Engineer: This site on an AIR carboxylase family protein from a Thermoleophilia bacterium mixes exposed hydrophobic side chains with charges and open loop backbone. How does a 65-residue minibinder cover the greasy parts without stranding polar groups?

Target: MNDDPHEIQLGHARSAEGPGVSAATREQVEEIFEQFGEAHPPVAFIVASRDEWTAAENAAGELTTRGIDHHTHELSPTRSPEVLDEFLSNAGMRGIRVIIATAGEVPWLPSMVATRTDLPVIGVPMESHTVGGLDTLLATAQAPAGMPVACMGIGNVRNAAIFAARILGAAPLPPRG

Starting binder: SNYTKYEANEILARSKVLMIRWADTGNKAYAEKAFRLLEELAKSPKYRDMAEQILKQLRKLFDAN

In silico complex, binder last:
Amino acid sequence: MNDDPHEIQLGHARSAEGPGVSAATREQVEEIFEQFGEAHPPVAFIVASRDEWTAAENAAGELTTRGIDHHTHELSPTRSPEVLDEFLSNAGMRGIRVIIATAGEVPWLPSMVATRTDLPVIGVPMESHTVGGLDTLLATAQAPAGMPVACMGIGNVRNAAIFAARILGAAPLPPRG
Amino acid sequence: SNYTKYEANEILARSKVLMIRWADTGNKAYAEKAFRLLEELAKSPKYRDMAEQILKQLRKLFDAN
Repeated sequence: MNDDPHEIQLGHARSAEGPGVSAATREQVEEIFEQFGEAHPPVAFIVASRDEWTAAENAAGELTTRGIDHHTHELSPTRSPEVLDEFLSNAGMRGIRVIIATAGEVPWLPSMVATRTDLPVIGVPMESHTVGGLDTLLATAQAPAGMPVACMGIGNVRNAAIFAARILGAAPLPPRG
Repeated sequence: SNYTKYEANEILARSKVLMIRWADTGNKAYAEKAFRLLEELAKSPKYRDMAEQILKQLRKLFDAN
């Protein structure tokens, strides 16, 4: 048996006549939800604690003034790992384009998030009790190779929001000429 | 059945993900779970009309495939 993982979901998925329904059907599903319901906001903040939630909401004004929908999710990898994993595995299908993750109660949260999604991840080291945020800064900046985190300054959730807006505003790559 | 806007949006997002998984895999269990979530949302008077219209279109799409 040829166990090439690409034959089930290969790059030319149309030639893999798998059990899926069709790309056109997927597009119709997306159209139905957009017609009747609000699409999931393109920016997601992921925070591990309520204190970080407040900082994210305060910074989210930069997105609000730009007309960019956003939502803050309190998701702890230590208290609710299955919920966080499910959220990240579905983030693209939810319509999320950019994730902002704070490195506070869980200093490695941004780098862990980056290992579970191909969406851009902006990490914000939060001020810590012991060394003022140097620990969270290093945890954010030292994301594993191949799984990047765009690290902001310590406590600078506002710049993370502005950067997310810049990512969303960047032009798509032109089609091949 | 007094869902907040946030809770209703989460139900919609979860239902959308489930329907996309059905479309990608052909596994009907995903679509059936999405229908149950939307049926629960339809118990809310505020969201009933929207949820029922979404259900109608999704069931039509599901039955055609």

Analyst: Each variant is compared with the parent, the best design so far. Every structure and binding outcome here is computed rather than measured.

Engineer: Take V17T+I20V, in binder helix 1. V17 rests on target N90 and M93, and I20 on R26 and M93.

Analyst: The modelled interface deteriorates. The binder shifts, T17 has no stable partner, and V20 only grazes the target. Lost hydrophobic surface is a likely cause.

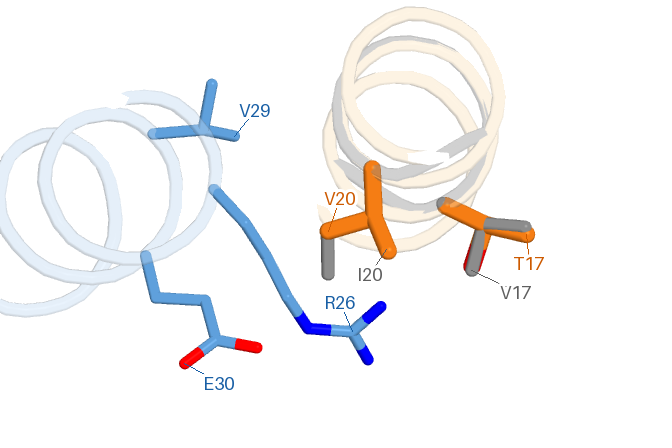
V17T+I20V near target R26, V29 and E30, with old side chains gray, new ones orange and target residues blue. In every panel, a dashed line is a polar contact in that particular model; the discussion ignores those that don't recur across predictions.

Engineer: What about R21I+T25S+Q57R? R21 hydrogen-bonds to target N90 and touches M93, binder T25 brushes target P19 and G20, and Q57 meets target I32.

Analyst: The modelled interface holds level, so the parent stays. I21 keeps only M93, while R57 adds a hydrogen bond to target Q35, perhaps offsetting the loss.

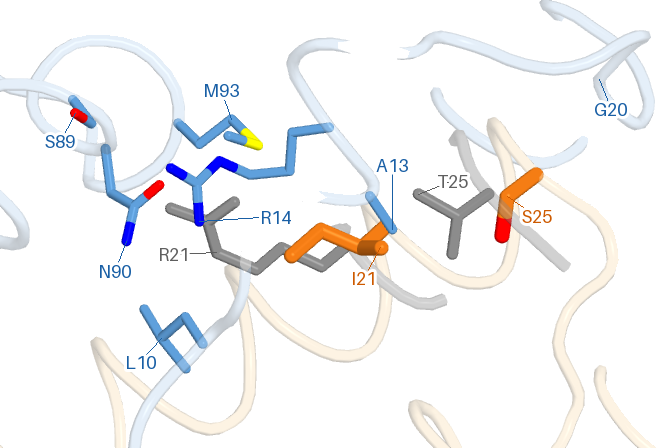
R21I+T25S near target G20, N90 and M93.

Engineer: And K46R+Q57E? Loop residue K46 has no regular partner, and Q57 in helix 3 lies against target I32.

Analyst: The modelled interface improves, making this the parent. E57 touches target I32 and F36, while R46 stays free. These small contact changes don't explain the gain.

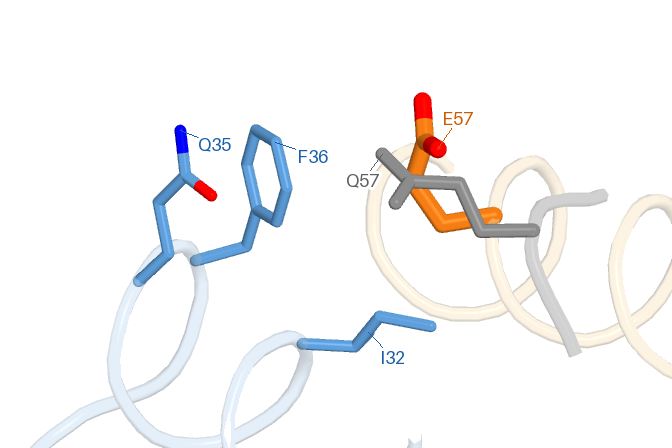
Q57E near target I32, Q35 and F36.

Engineer: A23V+D24E changes helix 1, where A23 sits on target T25 and R26, and D24 forms a salt bridge with that arginine.

Analyst: Here the modelled interface deteriorates. E24 keeps the bridge and V23 adds target V21, but binder M19 leaves target F33. The larger pair may disturb the helix's seating.

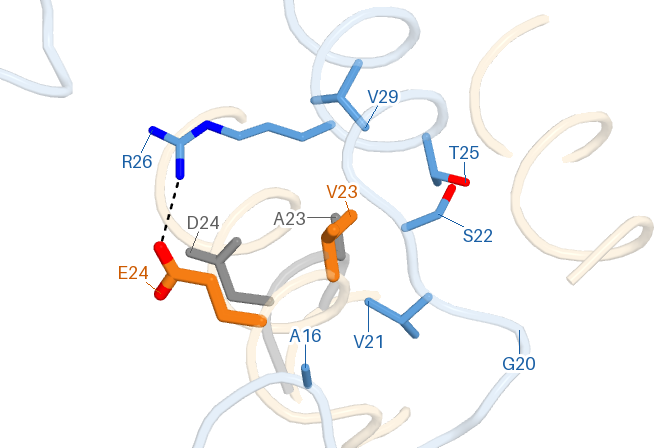
A23V+D24E near target V21, T25 and R26.

Engineer: How does M19L+L58K fare? M19 covers target V29 and F33, and L58 in helix 3 covers I32 and F33.

Analyst: The modelled interface deteriorates, although both replacements keep those neighbors. Placing lysine's charge against hydrophobic residues is probably costly, but its effect isn't isolated.

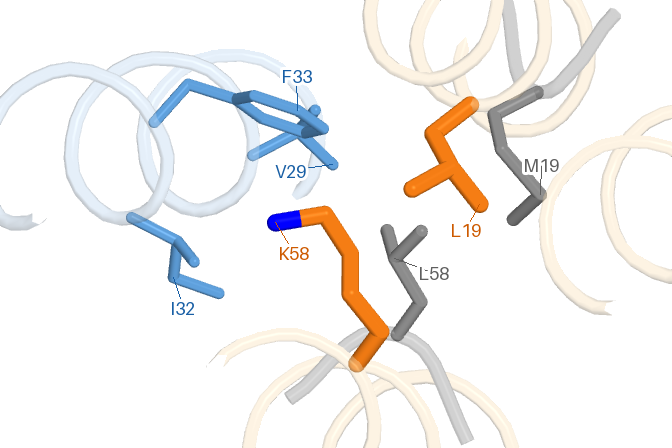
M19L+L58K near target V29, I32 and F33.

Engineer: Consider K5S+I20K in helix 1. K5 makes no lasting contact, while I20 touches target R26, E30 and M93.

Analyst: The modelled interface improves, and both edits carry forward. In a shifted pose, S5 nestles against target A39, H40 and P41, and binder N9 hydrogen-bonds to the A39 backbone. K20 pairs with target E30, despite the like charge of nearby R26. Engaging the loop may outweigh binder E10's lost salt bridge to target R94.

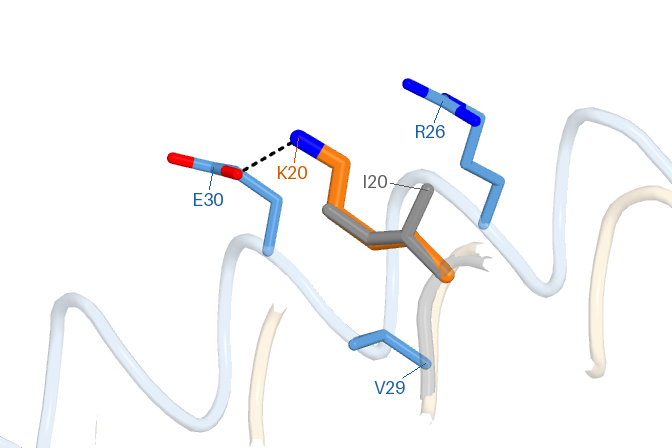
I20K near target R26, V29 and E30.

Engineer: Then N9I+W22G? N9 makes that backbone bond, and W22 lies on target V21 and T25.

Analyst: The modelled interface deteriorates sharply. The binder moves, I9 meets target E38, H40, F87 and R94, and G22 loses contact. Isoleucine's side chain cannot hydrogen-bond, and glycine removes packing and tends to loosen helices, so both may hurt.

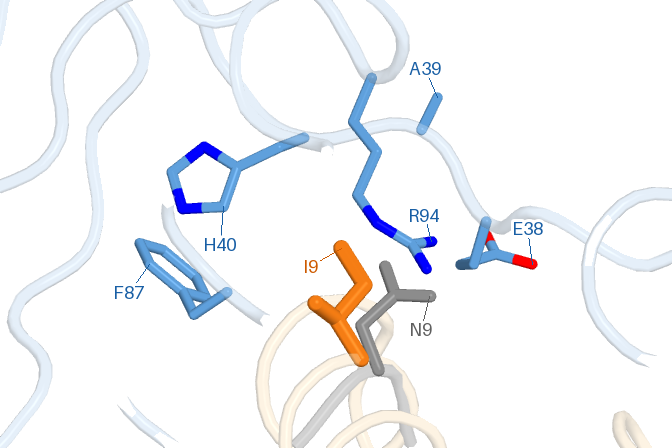
N9I near target E38, A39, H40, F87 and R94.

Engineer: What of A23V+R46K? A23 touches target T25 and R26, and R46 now reaches target P42, G95 and R97.

Analyst: With this pair the modelled interface deteriorates. V23 retains alanine's contacts, while K46 moves to target L173. Losing arginine's partners may matter, though valine's poor helix propensity could too.

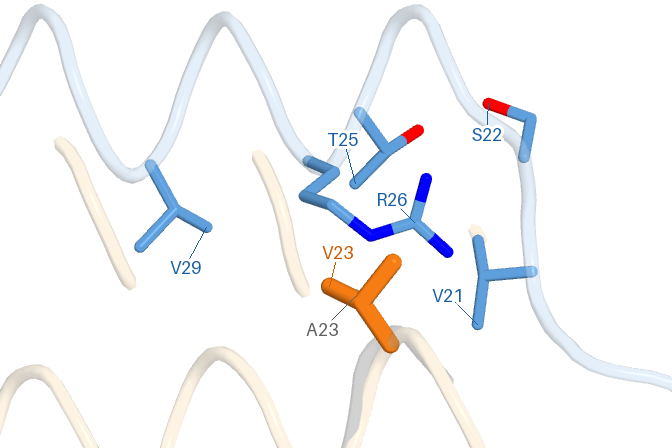
A23V near target V21, T25 and R26.

Engineer: Next is N9I+L61S. N9 bonds to target A39, and L61 in helix 3 fits against target T25, Q28 and V29.

Analyst: The modelled interface deteriorates greatly. The pose changes, I9 loses the bond, and S61 only hydrogen-bonds to Q28, probably a poor exchange for leucine's packing.

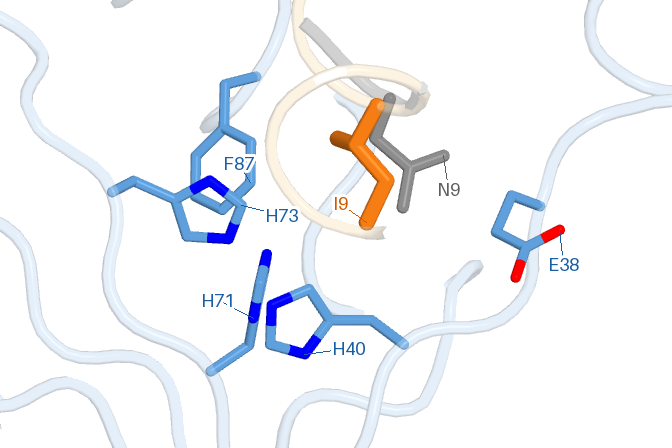
N9I near target E38, H40 and F87.

Engineer: And N9Y+T25N+E57Q? Besides N9's bond, binder T25 skims target P19 and G20, and E57 touches target I32 and F36.

Analyst: The modelled interface deteriorates badly. Y9 keeps the bond and Q57 its neighbors, but the binder shifts and S5 leaves the target loop. The bond alone seems insufficient, and tyrosine may be too bulky.

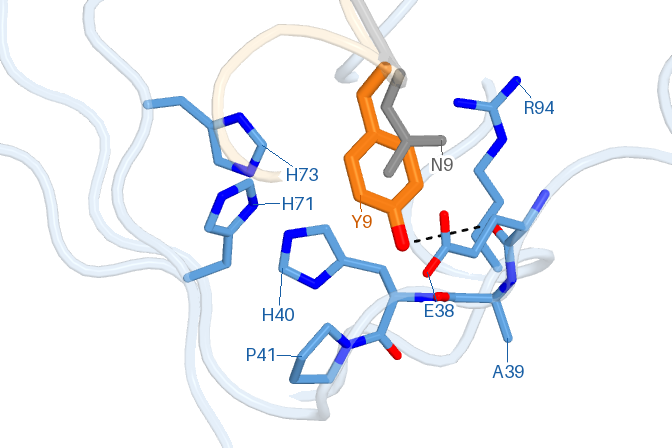
N9Y near target A39, H40 and R94.

Engineer: S5F+L58W enlarges two side chains. S5 contacts target A39, H40 and P41, and L58 contacts I32 and F33.

Analyst: The modelled interface deteriorates. F5 adds target D69 and H71, and W58 bonds to the target V29 backbone, but binder S15 and I54 lose target F33. The rings may displace neighboring packing.

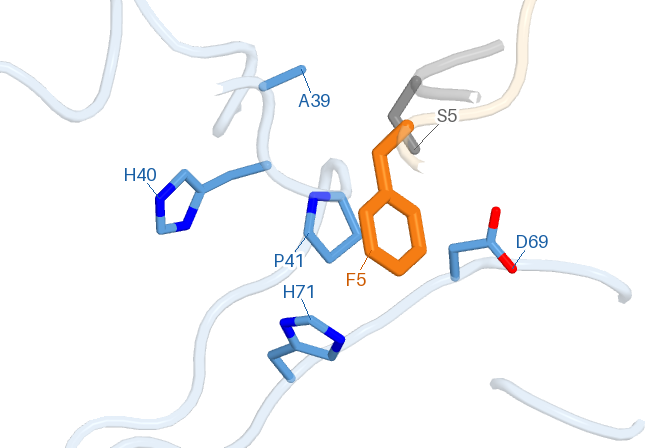
S5F near target A39, H40, P41, D69 and H71.

Engineer: What happens with R21A+I54E? R21 now bonds to the backbone of target M1, and I54 in helix 3 rests on target F33 and F36.

Analyst: The modelled interface deteriorates severely, and no reliable pose emerges. A carboxylate facing two phenylalanines is a plausible cause, though R21A may contribute.

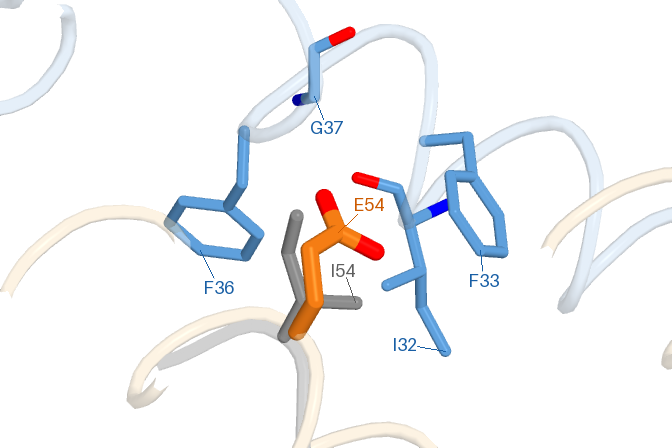
I54E laid onto the parent's pose, near target F33 and F36.

Engineer: How about N9Q+L61S? Again N9 holds target A39, and L61 covers target T25, Q28 and V29.

Analyst: The modelled interface deteriorates by a wide margin. In an altered pose, Q9 touches target M93 and S61 bonds to Q28. Even a similar amide fails to preserve the loop contact here, although the missing leucine could be responsible.

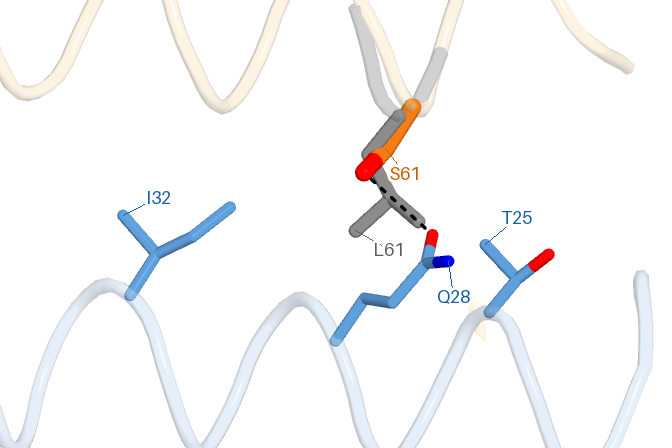
L61S near target T25, Q28 and I32.

Engineer: Take Y47F+D49E+Q53M. Loop residue Y47 touches target A39, R94 and G95 and bonds to the H40 backbone. In helix 3, D49 grazes target M93, and Q53 meets F36 and M93.

Analyst: The modelled interface improves, and this variant becomes the parent. F47 keeps the packing, E49 settles on M93, and M53 retains F36. Binder R46 now bonds to the target H40 and G95 backbones, perhaps compensating for tyrosine's hydroxyl. No edit earns the credit alone.

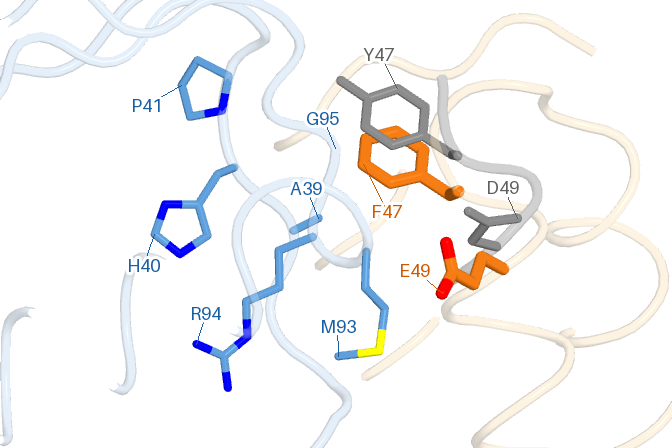
Y47F+D49E near target A39, H40, M93 and R94.

Engineer: And S15R+D24T in helix 1? S15 sits against target F33, and D24 pairs with target R26.

Analyst: The modelled interface deteriorates steeply. R15 still touches F33 and T24 makes a backbone bond to target G20, but the R26 salt bridge disappears, as does binder K16's bridge to target E30. Lost charge pairing and arginine's bulk may both count.

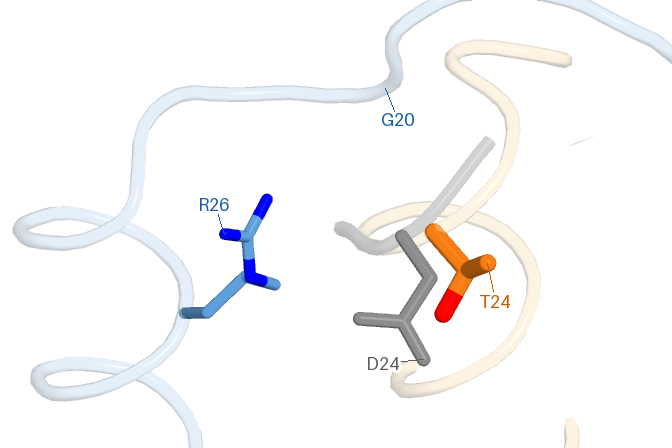
D24T near target G20 and R26.

Engineer: What about Y30Q+L58D? Y30 in helix 2 has no steady partner, while L58 lies on target I32 and F33.

Analyst: The modelled interface deteriorates heavily. Neither new residue holds a contact, and the binder shifts. Short, charged aspartate probably cannot replace leucine on this hydrophobic patch.

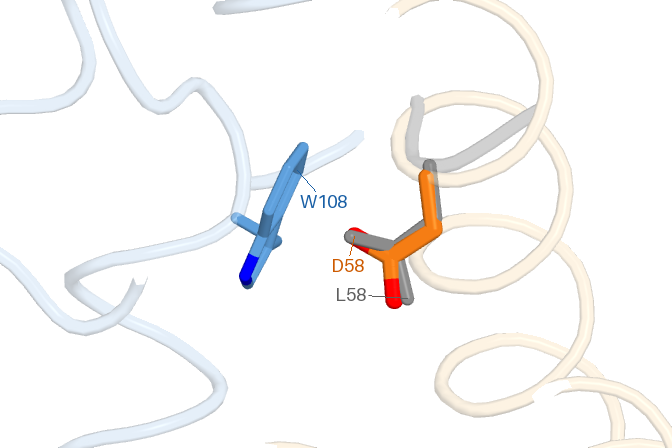
L58D with target W108.

Engineer: Consider Y6S+A23E in helix 1. Y6 now lacks a stable contact, and A23 touches target T25 and R26.

Analyst: The modelled interface is essentially unchanged, and the parent stays. E23 lies along target V21, R26 and V29 and makes backbone hydrogen bonds, suggesting room for a longer side chain.

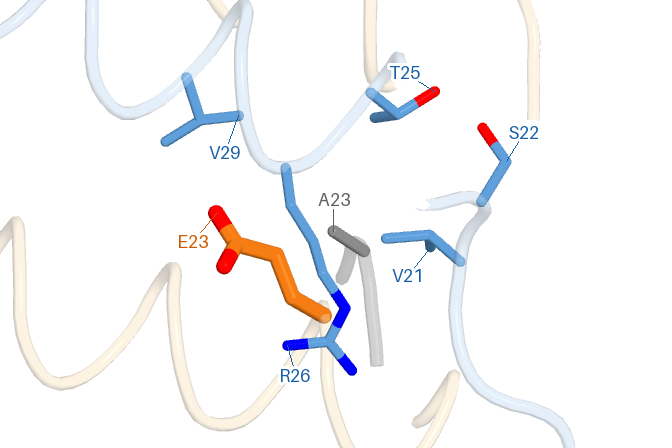
A23E near target V21, R26 and V29.

Engineer: And K20T+P45S? K20 bridges to target E30 beside R26, while loop residue P45 has no consistent partner.

Analyst: The modelled interface stays about level, so neither edit is kept. T20 still touches R26. Both binder salt bridges to E30 vanish, possibly balanced by less repulsion from R26.

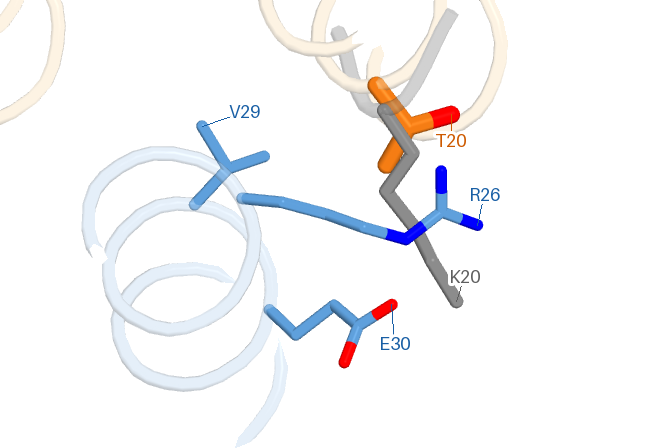
K20T near target R26, V29 and E30.

Engineer: Which design comes out best overall?

Analyst: The one combining K46R+Q57E, K5S+I20K and Y47F+D49E+Q53M. Its modelled interface improves greatly over the start and is confidently predicted.

Final binder: SNYTSYEANEILARSKVLMKRWADTGNKAYAEKAFRLLEELAKSPRFREMAEMILKELRKLFDAN

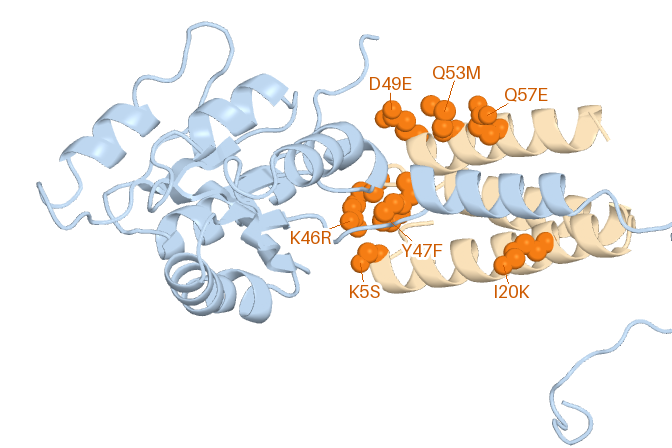
The final complex, with the target pale blue, the binder pale orange and side chains that differ from the start as orange spheres.

Engineer: So what does this target want?

Analyst: Edits come in groups, so individual roles are inferred. The predictions favor hydrophobic binder residues along the target helix from T25 to F36: medium-sized I54, L58 and L61, with W22 at one end. They favor small S5 and hydrogen-bonding N9 at the target's A39 loop, R46 and F47 between that loop and target G95, and acidic D24 opposite target R26. Binder positions 20 and 23 tolerate some variety. The predictions disfavor charge at 54 or 58, shrinking 22 or 61, and large rings at 5, 9 or 58, even when those rings add contacts.